This site poses a problem of mixed chemistry: nonpolar side chains lie among charged and polar ones, and a binder must cover the former without stranding the latter away from water. The target is an ankyrin repeat domain-containing protein from Hyphomicrobiales, and the binder is a 71-residue helical miniprotein.

Target sequence: MSDETEARRTPLPPAFIEAVRTGNVGAVKRMIADGYRDFDHPEPETGLSAVHYAAARNAVAILKLMIAAGPCDFTRKDRQGRTPATLAVEVADNPVLGRYLYDQQYRQNPHAQPAGDAASITRKDRRAR

Starting binder: SLKKLKEKVIEKILKNQFDEKERKKNRKKLSRIWDRFEERKKKEGKGIKLDEEEIISDIYKAYIEDDDEEQ

Here is the predicted structure of the unmutated complex.
């Protein structure tokens, strides 16, 4: 195990997210080929991940690369409670992408119950005001 | 008309796509996917339903899951 060596290397999440944010398909492809798989890593300030940014910009080539390498967590919410599907609608103004991502979100979580699986545990009931 | 619907569907799929250099390539790919969709519907003998959202969803799924990006 080379944990200490890899822990000392520059983390890739900010660089990967920047590549997604700027539409740099080549850099995304190269980082994935180098083993980058932390697609759901959230930016601290916004909670946005690479998947969120790709959805917000309708960056299909980048989405295809991340989906193929997988997995991607389409249920993850940013700090405003928005999923990738929400951003596709609200920011990309593309309800087609939004529908696709919503379907992936639902299929990703078939055991979570459509009636708000995470929300129906104790968290939502305790926070439901 | 089907030609007008095809153009509308492709335009909606490409809306706000960030990859400007890829738009021409993606439009060609979408046109090919549409033509295959239309051919399948003709073989089914039903014609194409005018449920635009269903058609768009089917075309988009084929588009984003198509891995034929050979260089």
């Amino acid at each position: 195990m080379s944990d200490e060596t890899e822990a000392r290397r520059t983390p890739l999440p900010p660089a990967f997210i920047e590549a997604v944010r700027t539409g740099n398909v080549g850099a995304v492809k190269r980082m994935i080929a180098d083993g980058y798989r932390d697609f759901d890593h959230p930016e601290p300030e916004t909670g946005l991940s690479a998947v969120h940014y790709a959805a917000a910009r309708n960056a299909v080539a980048i989405l295809k690369l991340m989906i193929a390498a997988g997995p991607c967590d389409f249920t993850r919410k940013d700090r405003q409670g928005r999923t990738p599907a929400t951003l596709a609608v609200e920011v990309a103004d593309n309800p087609v992408l939004g529908r696709y991502l919503y379907d992936q979100q639902y299929r990703q979580n078939p055991h979570a119950q459509p009636a708000g699986d995470a929300a129906s545990i104790t968290r939502k009931d305790r926070r439901a005001r | 008309s089907l030609k007008k619907l095809k153009e509308k569907v492709i335009e909606k799929i490409l809306k706000n796509q960030f990859d400007e250099k890829e738009r021409k390539k993606n439009r060609k790919k979408l046109s090919r996917i549409w033509d295959r969709f239309e051919e399948r519907k003709k073989k089914e003998g039903k014609g194409i339903k005018l449920d635009e959202e269903e058609i768009i969803s089917d075309i988009y799924k084929a588009y984003i899951e198509d891995d034929d990006e050979e260089q």

All structures here are computed, so read every effect on binding as a prediction. Each round edits the parent, the best binder so far. The starting design has no reliable pose on the target.

What happens with N16W in helix 1 and F18E in the following loop? Predicted binding is weaker, so the parent stays. Neither version docks convincingly, leaving no contacts to explain the difference.

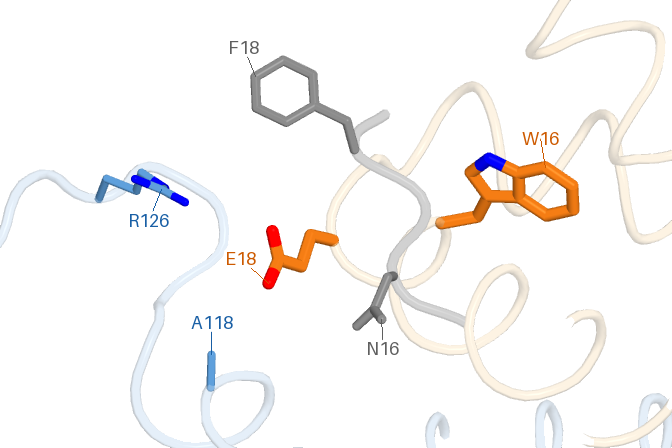
N16W and F18E near target A118 and R126, with the old binder laid onto the new pose, old side chains in gray, new ones in orange and target residues in blue. These views use one predicted model apiece and draw its polar contacts as dashes; the text goes by what most predictions agree on, which may be fewer bonds.

How do E53D and I64M, both in helix 3, fare? They are predicted to improve binding greatly, and both are kept. A defined pose appears, with binder M64 resting against target V60, K64 and Y100, while binder D53 only grazes target R99. Flexible, nonpolar methionine plausibly molds to this patch, though its effect is not isolated.

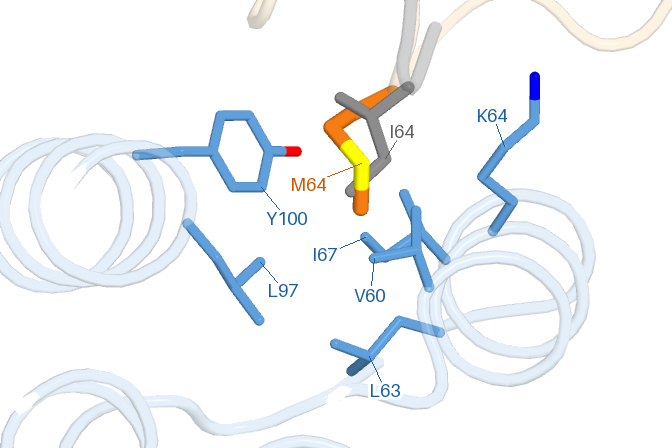
I64M beside target V60, L63, K64, I67, L97 and Y100.

What about D53S and K61L on the same helix? Predicted binding is much weaker, and the parent stands. Binder K61 lies against target Y100, despite the like charge of target R107 nearby, whereas neither new residue holds a contact. The pose shifts, gaining backbone hydrogen bonds from binder K12 and I13 but losing the one from N16, along with packing by binder F18 and Y63.

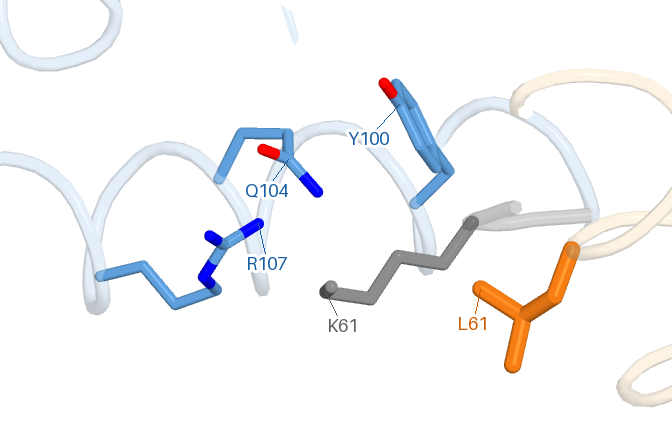
K61L beside target Y100, Q104 and R107.

What follows from Q17F in the loop and Y63L in helix 3? The pair is predicted to impair binding severely and is dropped. In the parent, binder Q17 brushes target N58, and binder Y63 meets target K64 through packing and a backbone hydrogen bond. The variant has no reliable pose, perhaps because leucine cannot replace a broad ring against the lysine's chain.

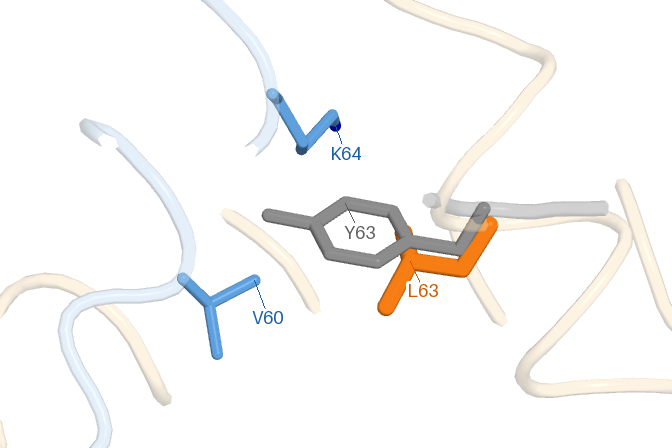
Y63L beside target V60 and K64.

How does Q17K do alongside E65S in helix 3? Predicted binding weakens, so neither is kept. Binder K17 makes fuller contact with target N58, but serine cannot maintain binder E65's salt bridge to target R107. The pose also moves, breaking binder N16's backbone hydrogen bond to target N58. These losses may outweigh the new packing.

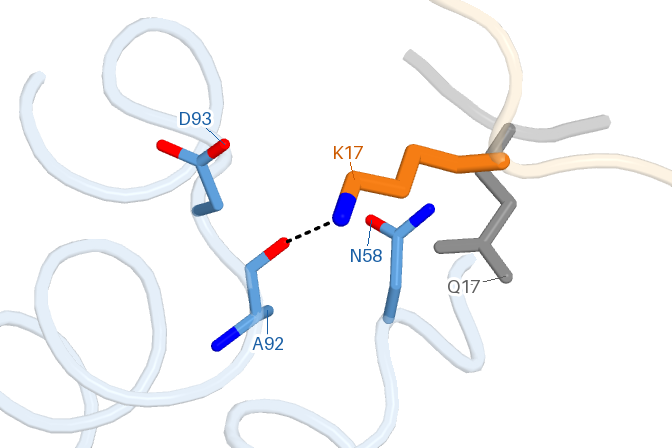
Q17K beside target N58, A92 and D93.

What do Y60R in helix 3 and D67G in the tail do? They are predicted to impair binding sharply and are discarded. Binder Y60 covers target V96, L97 and Y100, while binder D67 hardly reaches target A68. The variant loses its defined pose, probably because a charge suits that hydrophobic patch poorly.

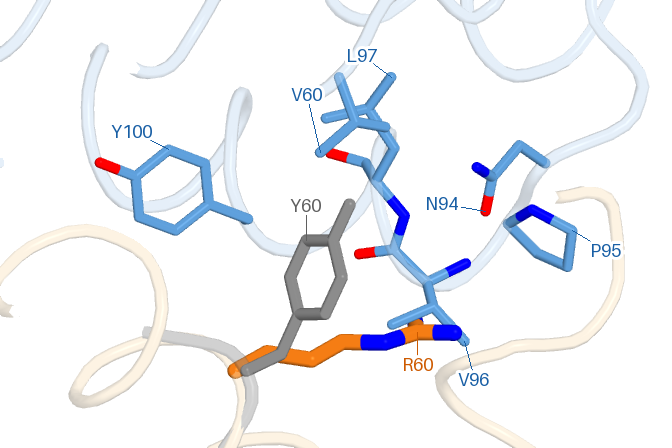
Y60R laid onto the parent's pose, near target V60, V96, L97 and Y100.

What if helix 3 takes Y60F and Y63W? Predicted binding is about the same, and the parent remains. Binder F60 covers the same three residues as tyrosine, suggesting that the hydroxyl is dispensable. Binder W63 keeps the backbone hydrogen bond to target K64 but packs against target V60 instead, a contact that binder F18 and M64 both lose.

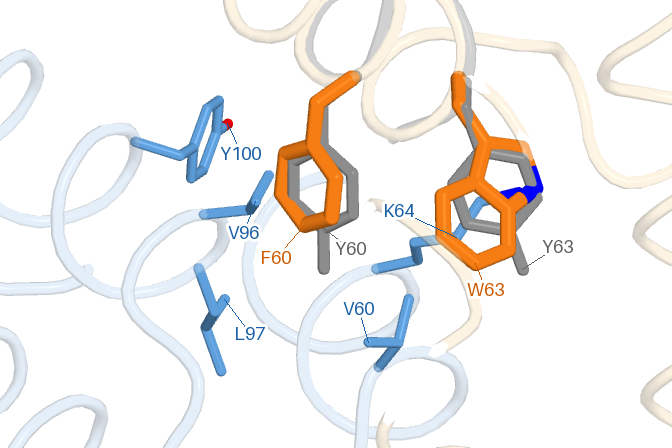
Y60F and Y63W near target V60, K64, V96, L97 and Y100, with the old binder laid onto the new pose.

How does the binder respond to F18L, K61G, M64E and D66N together? Predicted binding is far weaker, and all four are dropped. No dependable pose survives. Glutamate puts a charge where methionine covers target V60, K64 and Y100, and glycine removes the side chain leaning on target Y100 and may loosen the helix. The loop edits alter packing on target V60 and a faint touch on target K64, so blame is hard to assign.

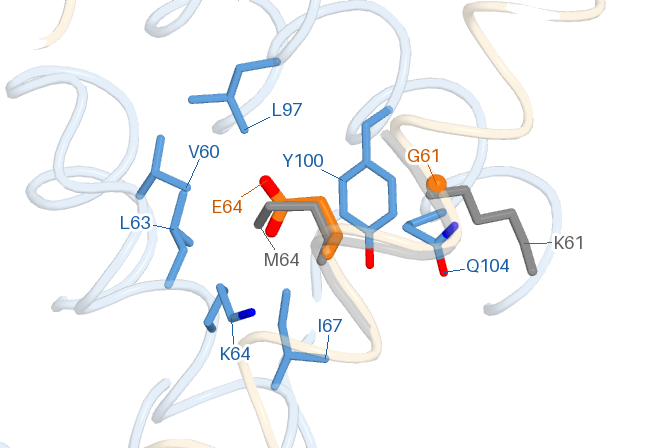
M64E and K61G laid onto the parent's pose, near target V60, L63, K64 and Y100.

What comes of N16Y in helix 1 with I56V in helix 3? This pair is predicted to improve binding and becomes the parent. Binder Y16 retains the backbone hydrogen bond to target N58 and extends its packing from target N94 to P95 and V96. Binder V56 meets target V96 as isoleucine does. The ring's wider coverage is the likely gain, even though binder F18 leaves target V60 and binder E65 loses its salt bridge.

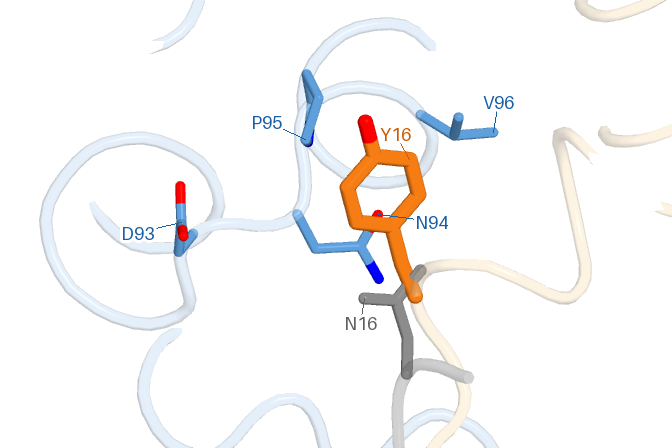
N16Y beside target D93, N94, P95 and V96.

Where do Y60N and E65D lead? Predicted binding is much weaker, so the parent holds. Binder E65 now only skims target Y100 and Q104, so the variant's failure to dock more likely reflects small, polar asparagine replacing the ring over target V96, L97 and Y100.

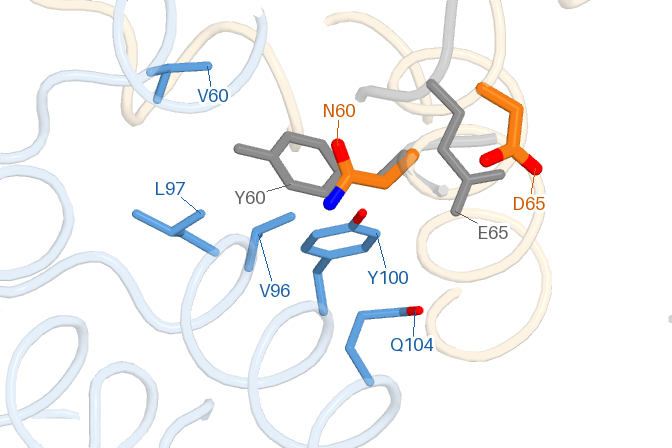
Y60N and E65D laid onto the parent's pose, near target V96, L97, Y100 and Q104.

What about Y16W with the tail edit E69A? These are predicted to impair binding greatly and are set aside. Tryptophan keeps the backbone hydrogen bond and the packing on target N94 and V96, but misses target P95. Meanwhile, binder A69 gains a contact with target L65, and binder E65 regains its salt bridge. The contacts do not account for so large a drop.

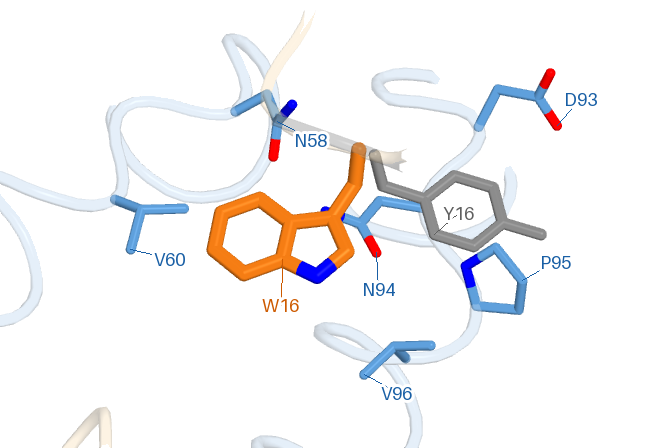
Y16W beside target N58, N94, P95 and V96.

How do V56I and Y60R fare together? Predicted binding falls steeply, and neither is kept. Isoleucine at binder position 56 packs on target V96 in earlier designs, so the vanished pose points more toward arginine displacing the ring from the hydrophobic patch.

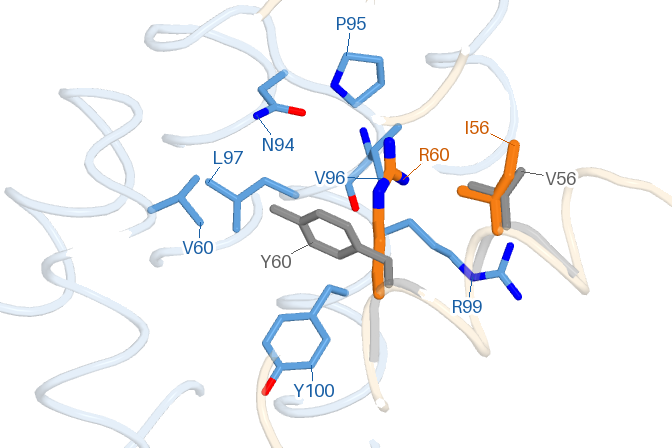
Y60R and V56I laid onto the parent's pose, near target V96, L97, R99 and Y100.

What happens with Y60I and K61W? The pair is predicted to impair binding heavily, and the parent stays. Both original residues lean on target Y100, and the variant finds no reliable pose. Hydrophobicity alone seems insufficient: branched isoleucine may cover less than a ring, or tryptophan may crowd the site.

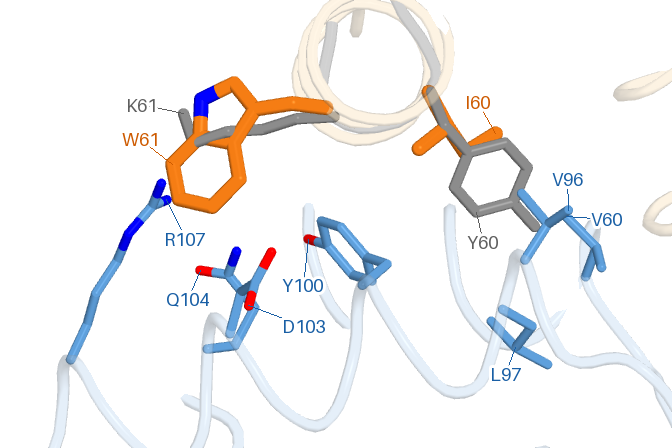
K61W and Y60I laid onto the parent's pose, near target V96, L97, Y100 and R107.

What is the effect of F18P in the loop with Y60F? Predicted binding is stronger, and both carry forward. Binder P18 grazes target N58 just as phenylalanine does, while binder F60 adds target V60 to its contacts with V96, L97 and Y100. Because Y60F also appears in a round with no net change, proline may contribute, perhaps by stiffening the loop.

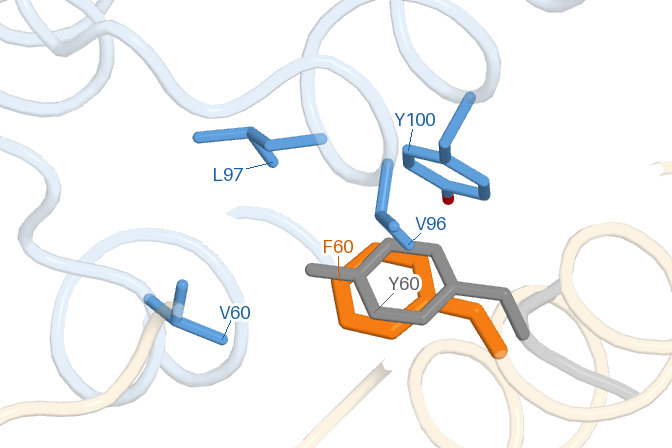
Y60F beside target V60, V96, L97 and Y100.

How do Y16A and K61L compare with this parent? Predicted binding is far weaker, so they are dropped. Alanine keeps the backbone hydrogen bond and the contact with target N94 but cannot reach target P95 or V96. Binder L61 still meets target Y100, and binder S57 gains a hydrogen bond to target R99. The missing ring is a plausible cause, though K61L now features in two large predicted losses.

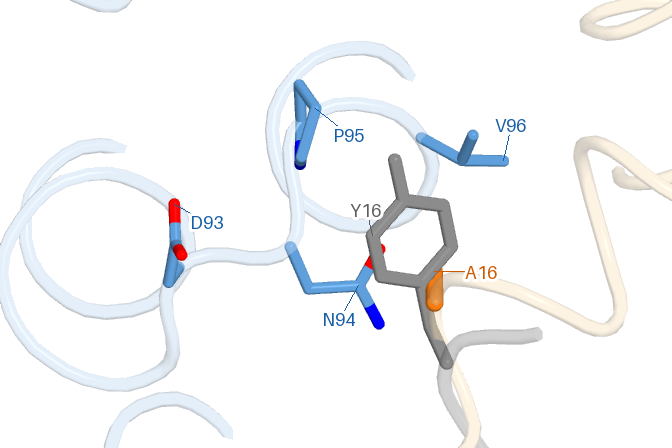
Y16A beside target D93, N94, P95 and V96.

What results from Y16Q, E54D, S57I and D66S? The set is predicted to impair binding greatly, and the parent stands. Glutamine also gives up target P95 and V96, and the shorter aspartate reduces binder E54's salt bridge with target R99 to a glancing touch. Binder I57 adds packing on target V96, apparently too little to compensate, while position 66 still just brushes target K64.

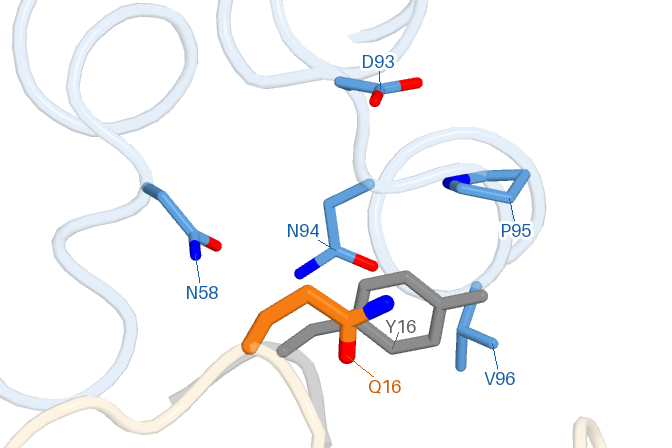
Y16Q beside target N58, N94, P95 and V96.

And S57A, K61R, Y63F and D66S? They are predicted to improve binding and form the new parent. Binder A57, R61 and F63 keep their predecessors' contacts with target R99, Y100 and K64, respectively, and binder S66 loses a faint touch on target K64. Alanine may steady the helix, and arginine may lie well against a ring, but the contacts do not explain the gain.

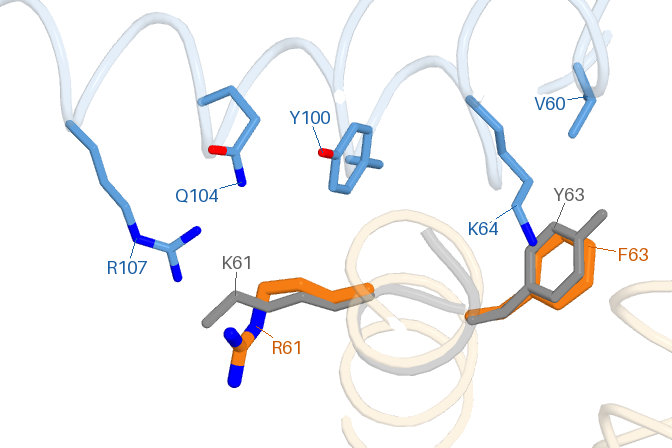
K61R and Y63F beside target V60, K64, Y100, Q104 and R107.

What do K12R in helix 1 and the loop edit G47L do? Predicted binding is essentially unchanged, so the parent stays. Binder R12 trades a light touch on target V96 for a salt bridge to target D125, and binder position 47 stays off the target. Binder Y16 and D53 also gain contacts with the target's tail, whose likely flexibility may limit their value.

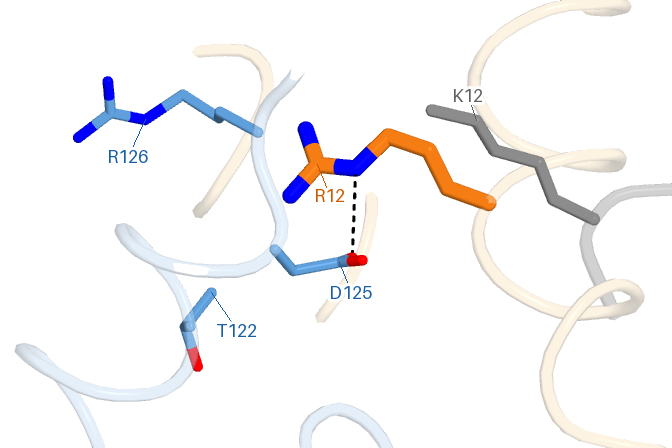
K12R beside target T122, D125 and R126.

The best design overall is the parent made by S57A, K61R, Y63F and D66S, which also carries N16Y, F18P, E53D, I56V, Y60F and I64M. Its interface is modeled with confidence, and its predicted binding is far stronger than the starting design's.

Final binder: SLKKLKEKVIEKILKYQPDEKERKKNRKKLSRIWDRFEERKKKEGKGIKLDEDEIVADIFRAFMESDDEEQ

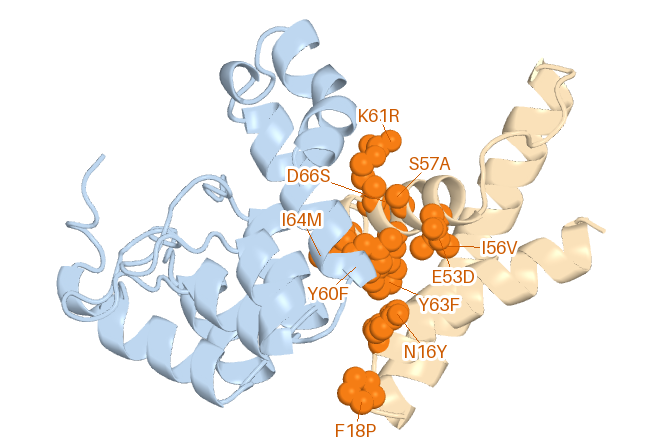
The final complex, with the target in pale blue, the binder in pale orange and side chains that differ from the start as orange spheres.

The predictions favor a binder that covers the target's nonpolar surface from helix 3, with phenylalanine or tyrosine at position 60 over target V96, L97 and Y100, and methionine at 64 against target V60, L63, K64 and Y100. From helix 1, they favor tyrosine at 16, spanning target N94, P95 and V96 while its backbone hydrogen-bonds to target N58.

Around this core, the favored binder has an aromatic ring at 63 against target K64, compact residues at 56 and 57 against target V96 and R99, and glutamate at 54 to pair with target R99. Arginine or lysine suits binder position 61, lying on target Y100 despite nearby target R107.

The predictions argue against charged or small polar residues at binder position 60, an acid at 64, and alanine, glutamine or tryptophan in place of Y16. Leucine at 61 or 63 also fares poorly, and extra contacts with the target's tail bring no evident gain. Since every round combines edits, each of these preferences remains an inference.